Shaping a Minibinder for a Hydroperoxide Resistance Regulator

A glutamate sits in a loop of the target, with both helices of the starting minibinder gathered around it. That target is the organic hydroperoxide resistance transcriptional regulator from Rhodobacterales, possibly just one domain of it. Every structure and binding effect here is computed, and none is measured.

Target sequence: MTQSPNKPISHAPAKGQQNQPAIPPDGPEISDLLCFAIYSANHALTRLYRPLLAPLGLTYPQYLVLISLRHNPGQTIKALGQQLDLETNTLTPLLKRMEEAELLRRVPNPQDDRSRLLELTETGAERAAKAGEITACIVEGMGGDLEELLDLRDRVNALRSRMGAT

Starting binder: MKELIEEIKKELDEYLDEQVKPFEKKEKEAKEYLEELKKQGIDPEEYEKIKEKTEYELDEAFQDLWFISADVGRIKKKLDEIAKQ

Modelled complex:
């Protein structure tokens, strides 16, 4: 079929779905899709911060671990996993590599000898501080100011919550 | 019952372990590959280009594992809620 009709879709959404926008007659363009906008923004953000993390020898998950331990020292592995949405057995190889790189250590928990606490080493604390400086570089790379980025973060988080994220 | 719930949680942990192992192997192989290139005396600029590509591929593989881990965690939370009844 070499042509499409110019008429809109023959029926609006069911009456129980009042206030929903109508689908364009030819269907959405890719630029109309929010899902693609989020997908593309994630890739653009990754390209932005990867060269900033690489000189520090950090992957993005390792960066997040350092940020978490800087703000919440002495966490259990389970607590860190809850913050990052990772099960312990997924988190373990990440932590092993960071321990081998002398960025953190696992120490006995005096409150519960069945669990371990995570502490930054001196090297890890220095690396975490340098990683904190990356935020300023990211803000400049986006061309916005911090208030705009925080507002966008809040709106994205609100969207995630409406989609039933844990 | 509660025994069945714990058995299902164990099976979920075993499933996730099966997903973690290929990633650990890929990580080890990437490290060995980069060390081999350094021993061969490859041009430093070329080495850094290859290292960045290799680390990017590992990052993508870990992100895939991250989604699986999050799903397992969500299911285990639901099982815990059921076990309270």

All mutations are in the binder. Each variant is made from, and compared with, the reference, meaning the best design so far.

Problem. Binder Asp17 hydrogen-bonds to target Asn89, while binder Asp59 only grazes target Arg50, Thr59, Tyr60 and Pro61. What do D17N and D59E do?

Solution. Predicted binding is essentially unchanged, and the reference stays. Asn17 keeps the hydrogen bond. The longer Glu59 gains a salt bridge to Arg50, packing on Thr59 and a hydrogen bond to the Tyr60 backbone, yet these bring no net benefit.

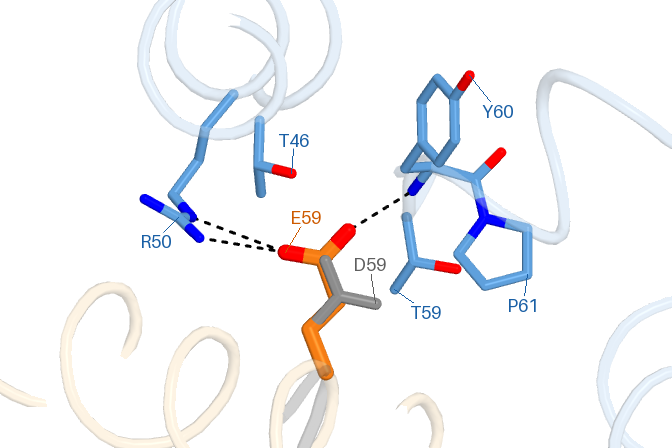
D59E near target Arg50, Thr59, Tyr60 and Pro61, with the old side chain gray, the new one orange and target residues blue. Throughout, dashed lines are the polar contacts of just the one model drawn; some don't hold up in repeat predictions, and the text doesn't count them.

Problem. Binder Tyr56 rests on target Arg50, Phe62 nestles among target Pro61, Leu86, Thr90 and Leu94, and Lys76 pairs with target Glu87. What follows from Y56F, F62K and K76R?

Solution. The set is predicted to weaken binding greatly, and no reliable pose emerges. Putting charged lysine into a largely nonpolar patch is the likeliest cause, though it is not tested alone.

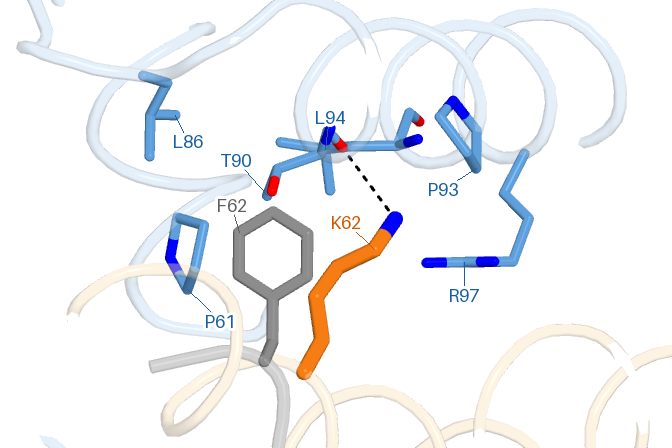
F62K beside target Pro61, Leu86, Thr90 and Leu94.

Problem. Binder Leu16 lies against target Glu87 and Asn89, and Leu65 against target Thr90. How do L16E and L65F fare?

Solution. They are computed to be unfavorable, leaving the binder's placement uncertain. Glu16 may repel Glu87, or the phenylalanine may crowd Thr90.

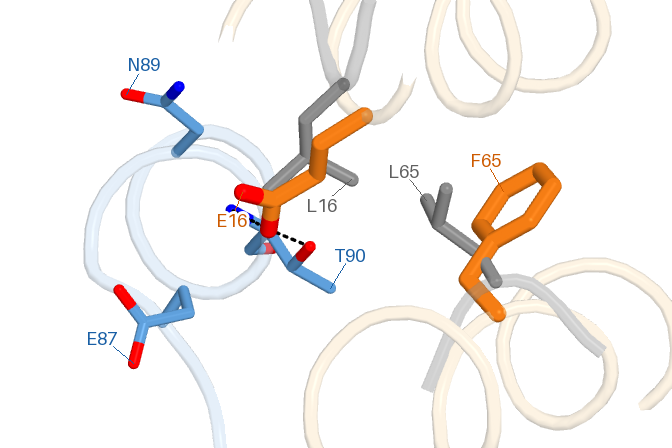
L16E and L65F with target Glu87, Asn89 and Thr90.

Problem. Binder Leu16 meets that same target pair, Glu24 leans on target Pro93, and Lys77 has no lasting partner. What about L16F, E24D and K77F?

Solution. Together they are predicted to diminish binding sharply. Without a dependable pose, an oversized ring at position 16 is only one possible explanation.

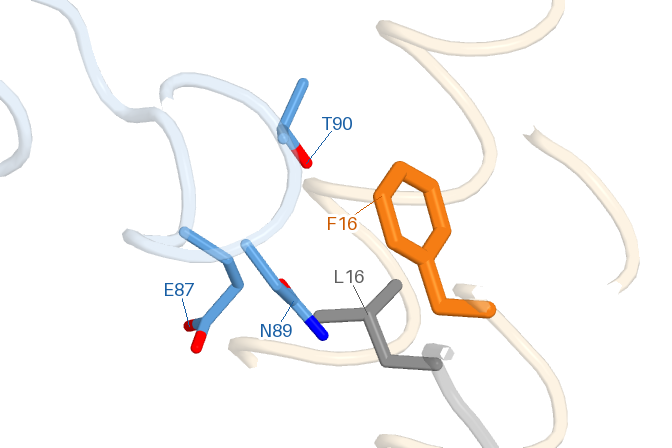
L16F near target Glu87, Asn89 and Thr90.

Problem. Binder Lys31 and Lys77 have no steady contacts, and Asp59 just brushes the target around Thr59. What comes of K31D, D59E and K77R?

Solution. This variant is predicted to strengthen binding greatly and becomes the reference. Asp31 forms a salt bridge with target Arg97, and Arg77 with target Asp85. Glu59 again engages target Arg50, Thr59 and the Tyr60 backbone, and also packs on Pro61. Since D59E brought no gain alongside D17N, the charge pairs at 31 and 77 probably matter, perhaps in concert with it.

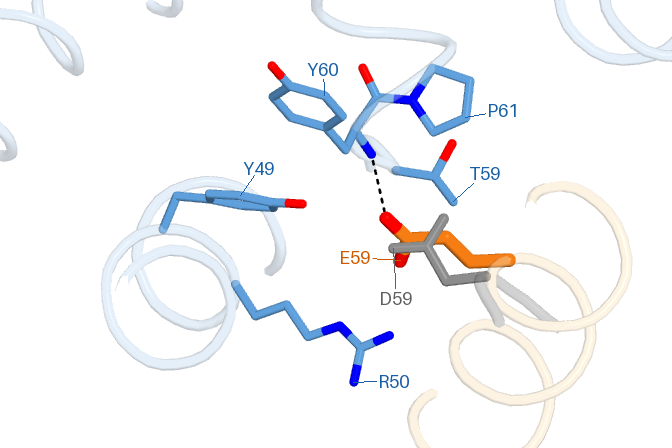
D59E among target Arg50, Thr59, Tyr60 and Pro61.

Problem. Binder Asp13 sits near the like-charged target Glu87, Glu24 touches target Pro93, and Gln63 skims target Tyr49. Where do D13N, E24A and Q63S lead?

Solution. The combination is predicted to weaken binding. Asn13 only grazes target Asn89, while Ala24 and Ser63 hold no steady contact. Lost packing may outweigh any relief from charge repulsion.

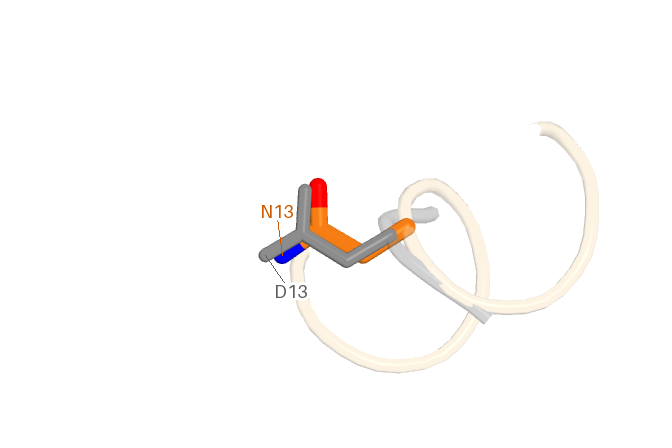
D13N, with no target residue close enough to be drawn.

Problem. In the reference, binder Glu60 forms a salt bridge with target Arg50, and Arg74 has no stable contact. What is the effect of E60D and R74F?

Solution. The pair is computed to be favorable and is carried forward. Asp60 preserves the salt bridge, and Phe74 lightly touches target Gly164. These contacts do little to explain the gain.

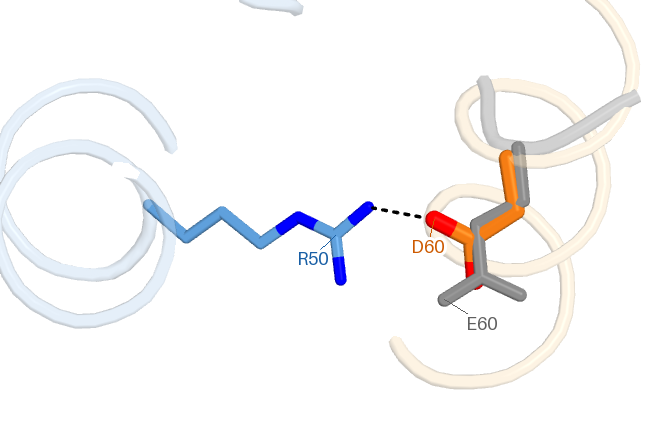
E60D beside target Arg50.

Problem. Binder Glu59 pairs with target Arg50, Phe62 covers the patch around target Leu86, and Leu65 meets target Thr90. What happens with E59Q, F62V and L65I?

Solution. They are predicted to diminish binding severely, with no trustworthy pose. Glutamine cannot form the salt bridge, and valine probably underfills the patch. Both valine and isoleucine also tend to suit helices less well than leucine does.

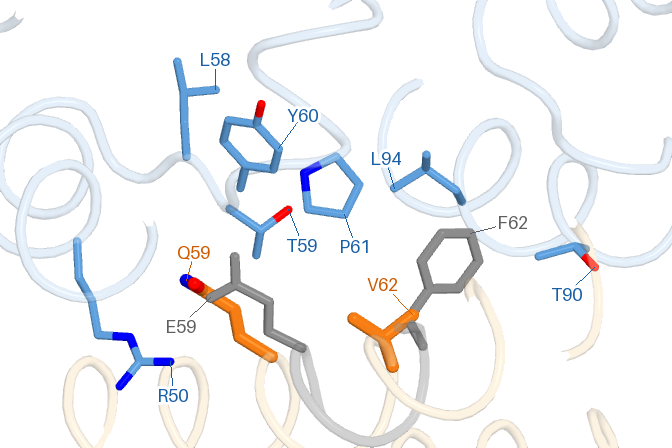
E59Q and F62V with target Arg50, Pro61, Thr90 and Leu94.

Problem. Binder Leu16 contacts target Glu87 and Asn89, Val20 target Pro93, and Tyr56 target Arg50. How does the reference respond to L16F, V20I and Y56A?

Solution. The changes are computed to be highly unfavorable, and the pose is unresolved. Added bulk on the first helix and lost packing on Arg50 could each contribute.

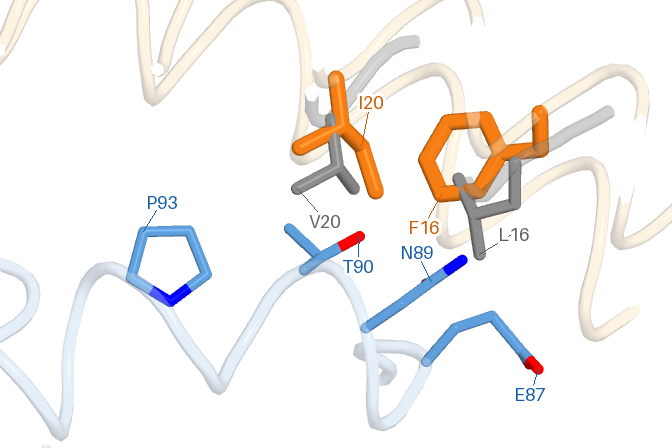
L16F and V20I near target Glu87, Asn89 and Pro93.

Problem. Binder Leu16 adjoins target Glu87, and Glu59 bridges to target Arg50. What do L16F and E59R bring?

Solution. This pairing is predicted to weaken binding greatly and yields no convincing pose. Arg59 would face another positive charge, but L16F may share the blame.

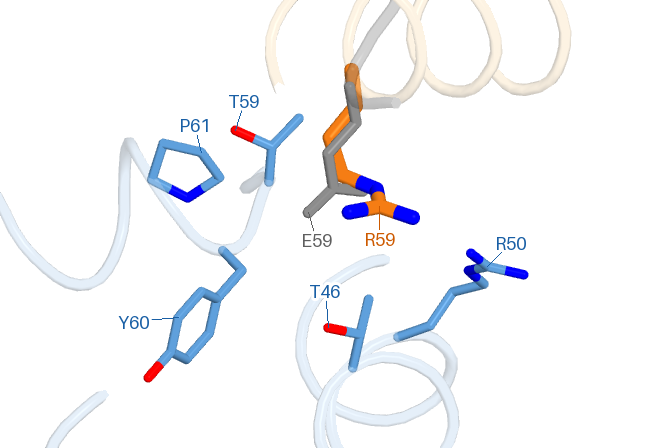
E59R near target Arg50, Thr59, Tyr60 and Pro61.

Problem. Binder Phe23 rests on target Pro93, while Glu55 lacks a steady partner. What results from F23Y and E55M?

Solution. They are predicted to boost binding, giving a new reference. Tyr23 stays on Pro93, and Met55 settles against target Ala54, Gly57 and Thr59. Binder Glu52 now also touches Ala54, and Tyr56 hydrogen-bonds to the target Arg50 backbone. Flexible, nonpolar methionine plausibly suits these small, uncharged residues, although F23Y may contribute.

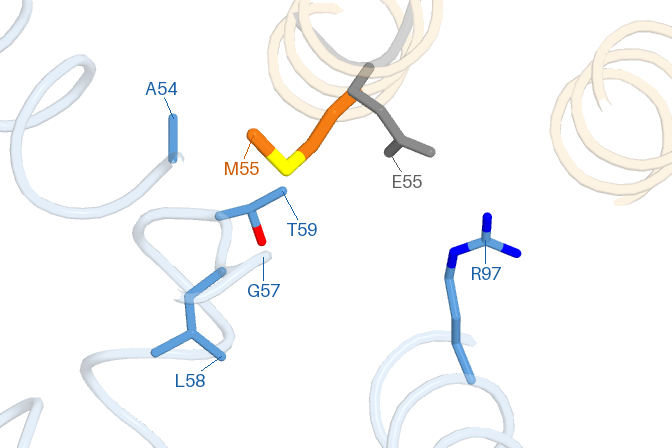
E55M beside target Ala54, Gly57 and Thr59.

Problem. Binder Asp13 makes a backbone hydrogen bond with target Asn89. Target Glu87 lies near it, touches binder Leu16 and pairs with binder Lys76. What of D13A, L16F and K76M?

Solution. The trio is computed to be strongly unfavorable, without a settled pose. Methionine cannot keep the salt bridge. Every variant containing L16F has fallen steeply, which casts suspicion on it, though it never appears alone.

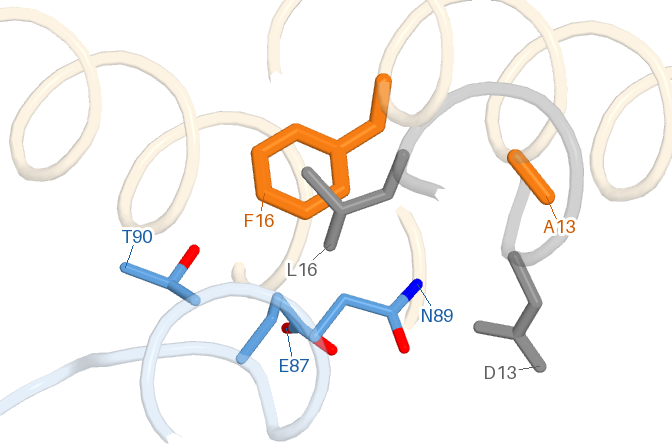
L16F and D13A with target Glu87, Asn89 and Thr90.

Problem. Binder Asp31 pairs with target Arg97. Binder Trp66 packs against target Pro61, Leu84 and Leu86 and hydrogen-bonds to the Leu84 backbone. What follows D31W and W66L?

Solution. The two are predicted to diminish binding greatly. Trp31 lies against Arg97 without a salt bridge, and Leu66 retains only Leu86. Binder Phe62 loses Leu86, while Met55 trades target Ala54 and Thr59 for Leu58. Losing both a charge pair and a large hydrogen-bonding ring probably unsettles the wider interface.

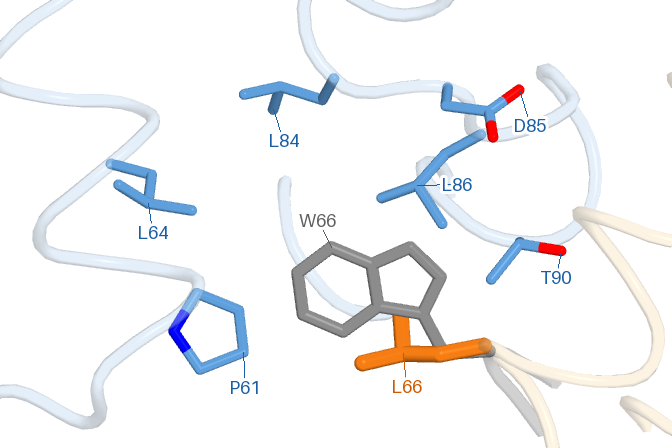
W66L among target Pro61, Leu64, Leu84 and Leu86.

Problem. Binder Asp31 bridges to target Arg97, and Met55 covers target Ala54, Gly57 and Thr59. How do D31K and M55E, which restore the starting residues, fare?

Solution. Reverting them is predicted to weaken binding. Lys31 has no steady contact, Glu55 takes over the bridge to Arg97, and binder Glu52 leaves Ala54. The substitute bridge apparently cannot make up for what is lost.

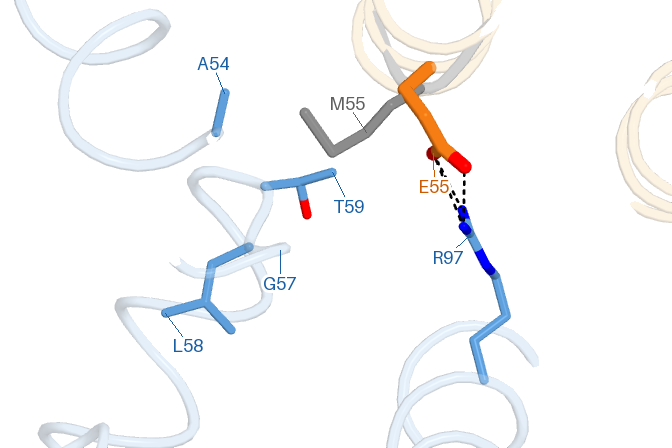
M55E near target Ala54, Gly57, Thr59 and Arg97.

Problem. Binder Glu7 has no regular target contact, and Asp17 packs against and hydrogen-bonds to target Asn89. What do E7K and D17N change?

Solution. The result is computed to be neutral, so the reference stands. Lys7 finds no partner and Asn17 preserves both interactions, suggesting that this hydrogen bond needs no charge.

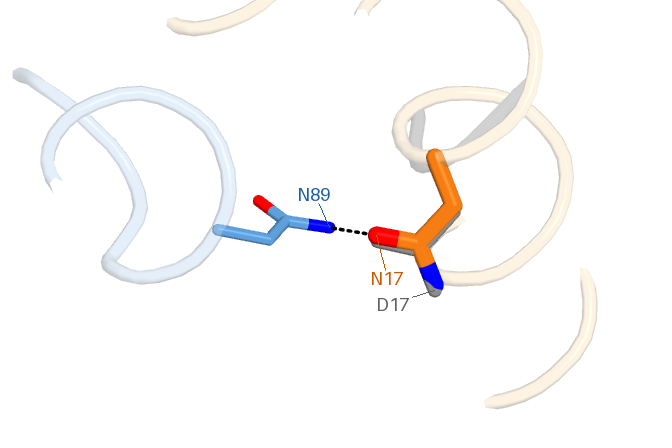
D17N beside target Asn89.

The best design overall carries F23Y, K31D, E55M, D59E, E60D, R74F and K77R. It is predicted to bind far more strongly than the start, with a confidently modelled interface.

Final binder: MKELIEEIKKELDEYLDEQVKPYEKKEKEADEYLEELKKQGIDPEEYEKIKEKTMYELEDAFQDLWFISADVGFIKRKLDEIAKQ

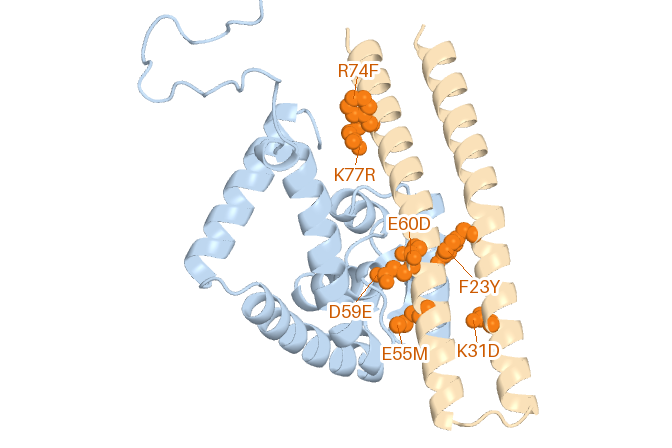
The whole final complex, with the target pale blue, the binder pale orange and side chains that differ from the start as orange spheres.

What does this target want? Allowing that mutations came in groups, the predictions favor an aromatic center, with binder Phe62 and Trp66 over the patch around target Pro61 and Leu86. Around it they favor complementary charges: acids at binder 59 and 60 for target Arg50, an acid at 31 for Arg97, and bases at 76 and 77 for Glu87 and Asp85. Binder Met55 suits the surface near target Ala54, and Tyr56 lies along Arg50. Leucines at binder 16 and 65 are best retained, as is packing on target Pro93, while position 17 accepts aspartate or asparagine. The predictions argue against shrinking the central aromatics, putting charge at 62, placing phenylalanine or glutamate at 16, and removing or reversing the charges that face the target's arginines.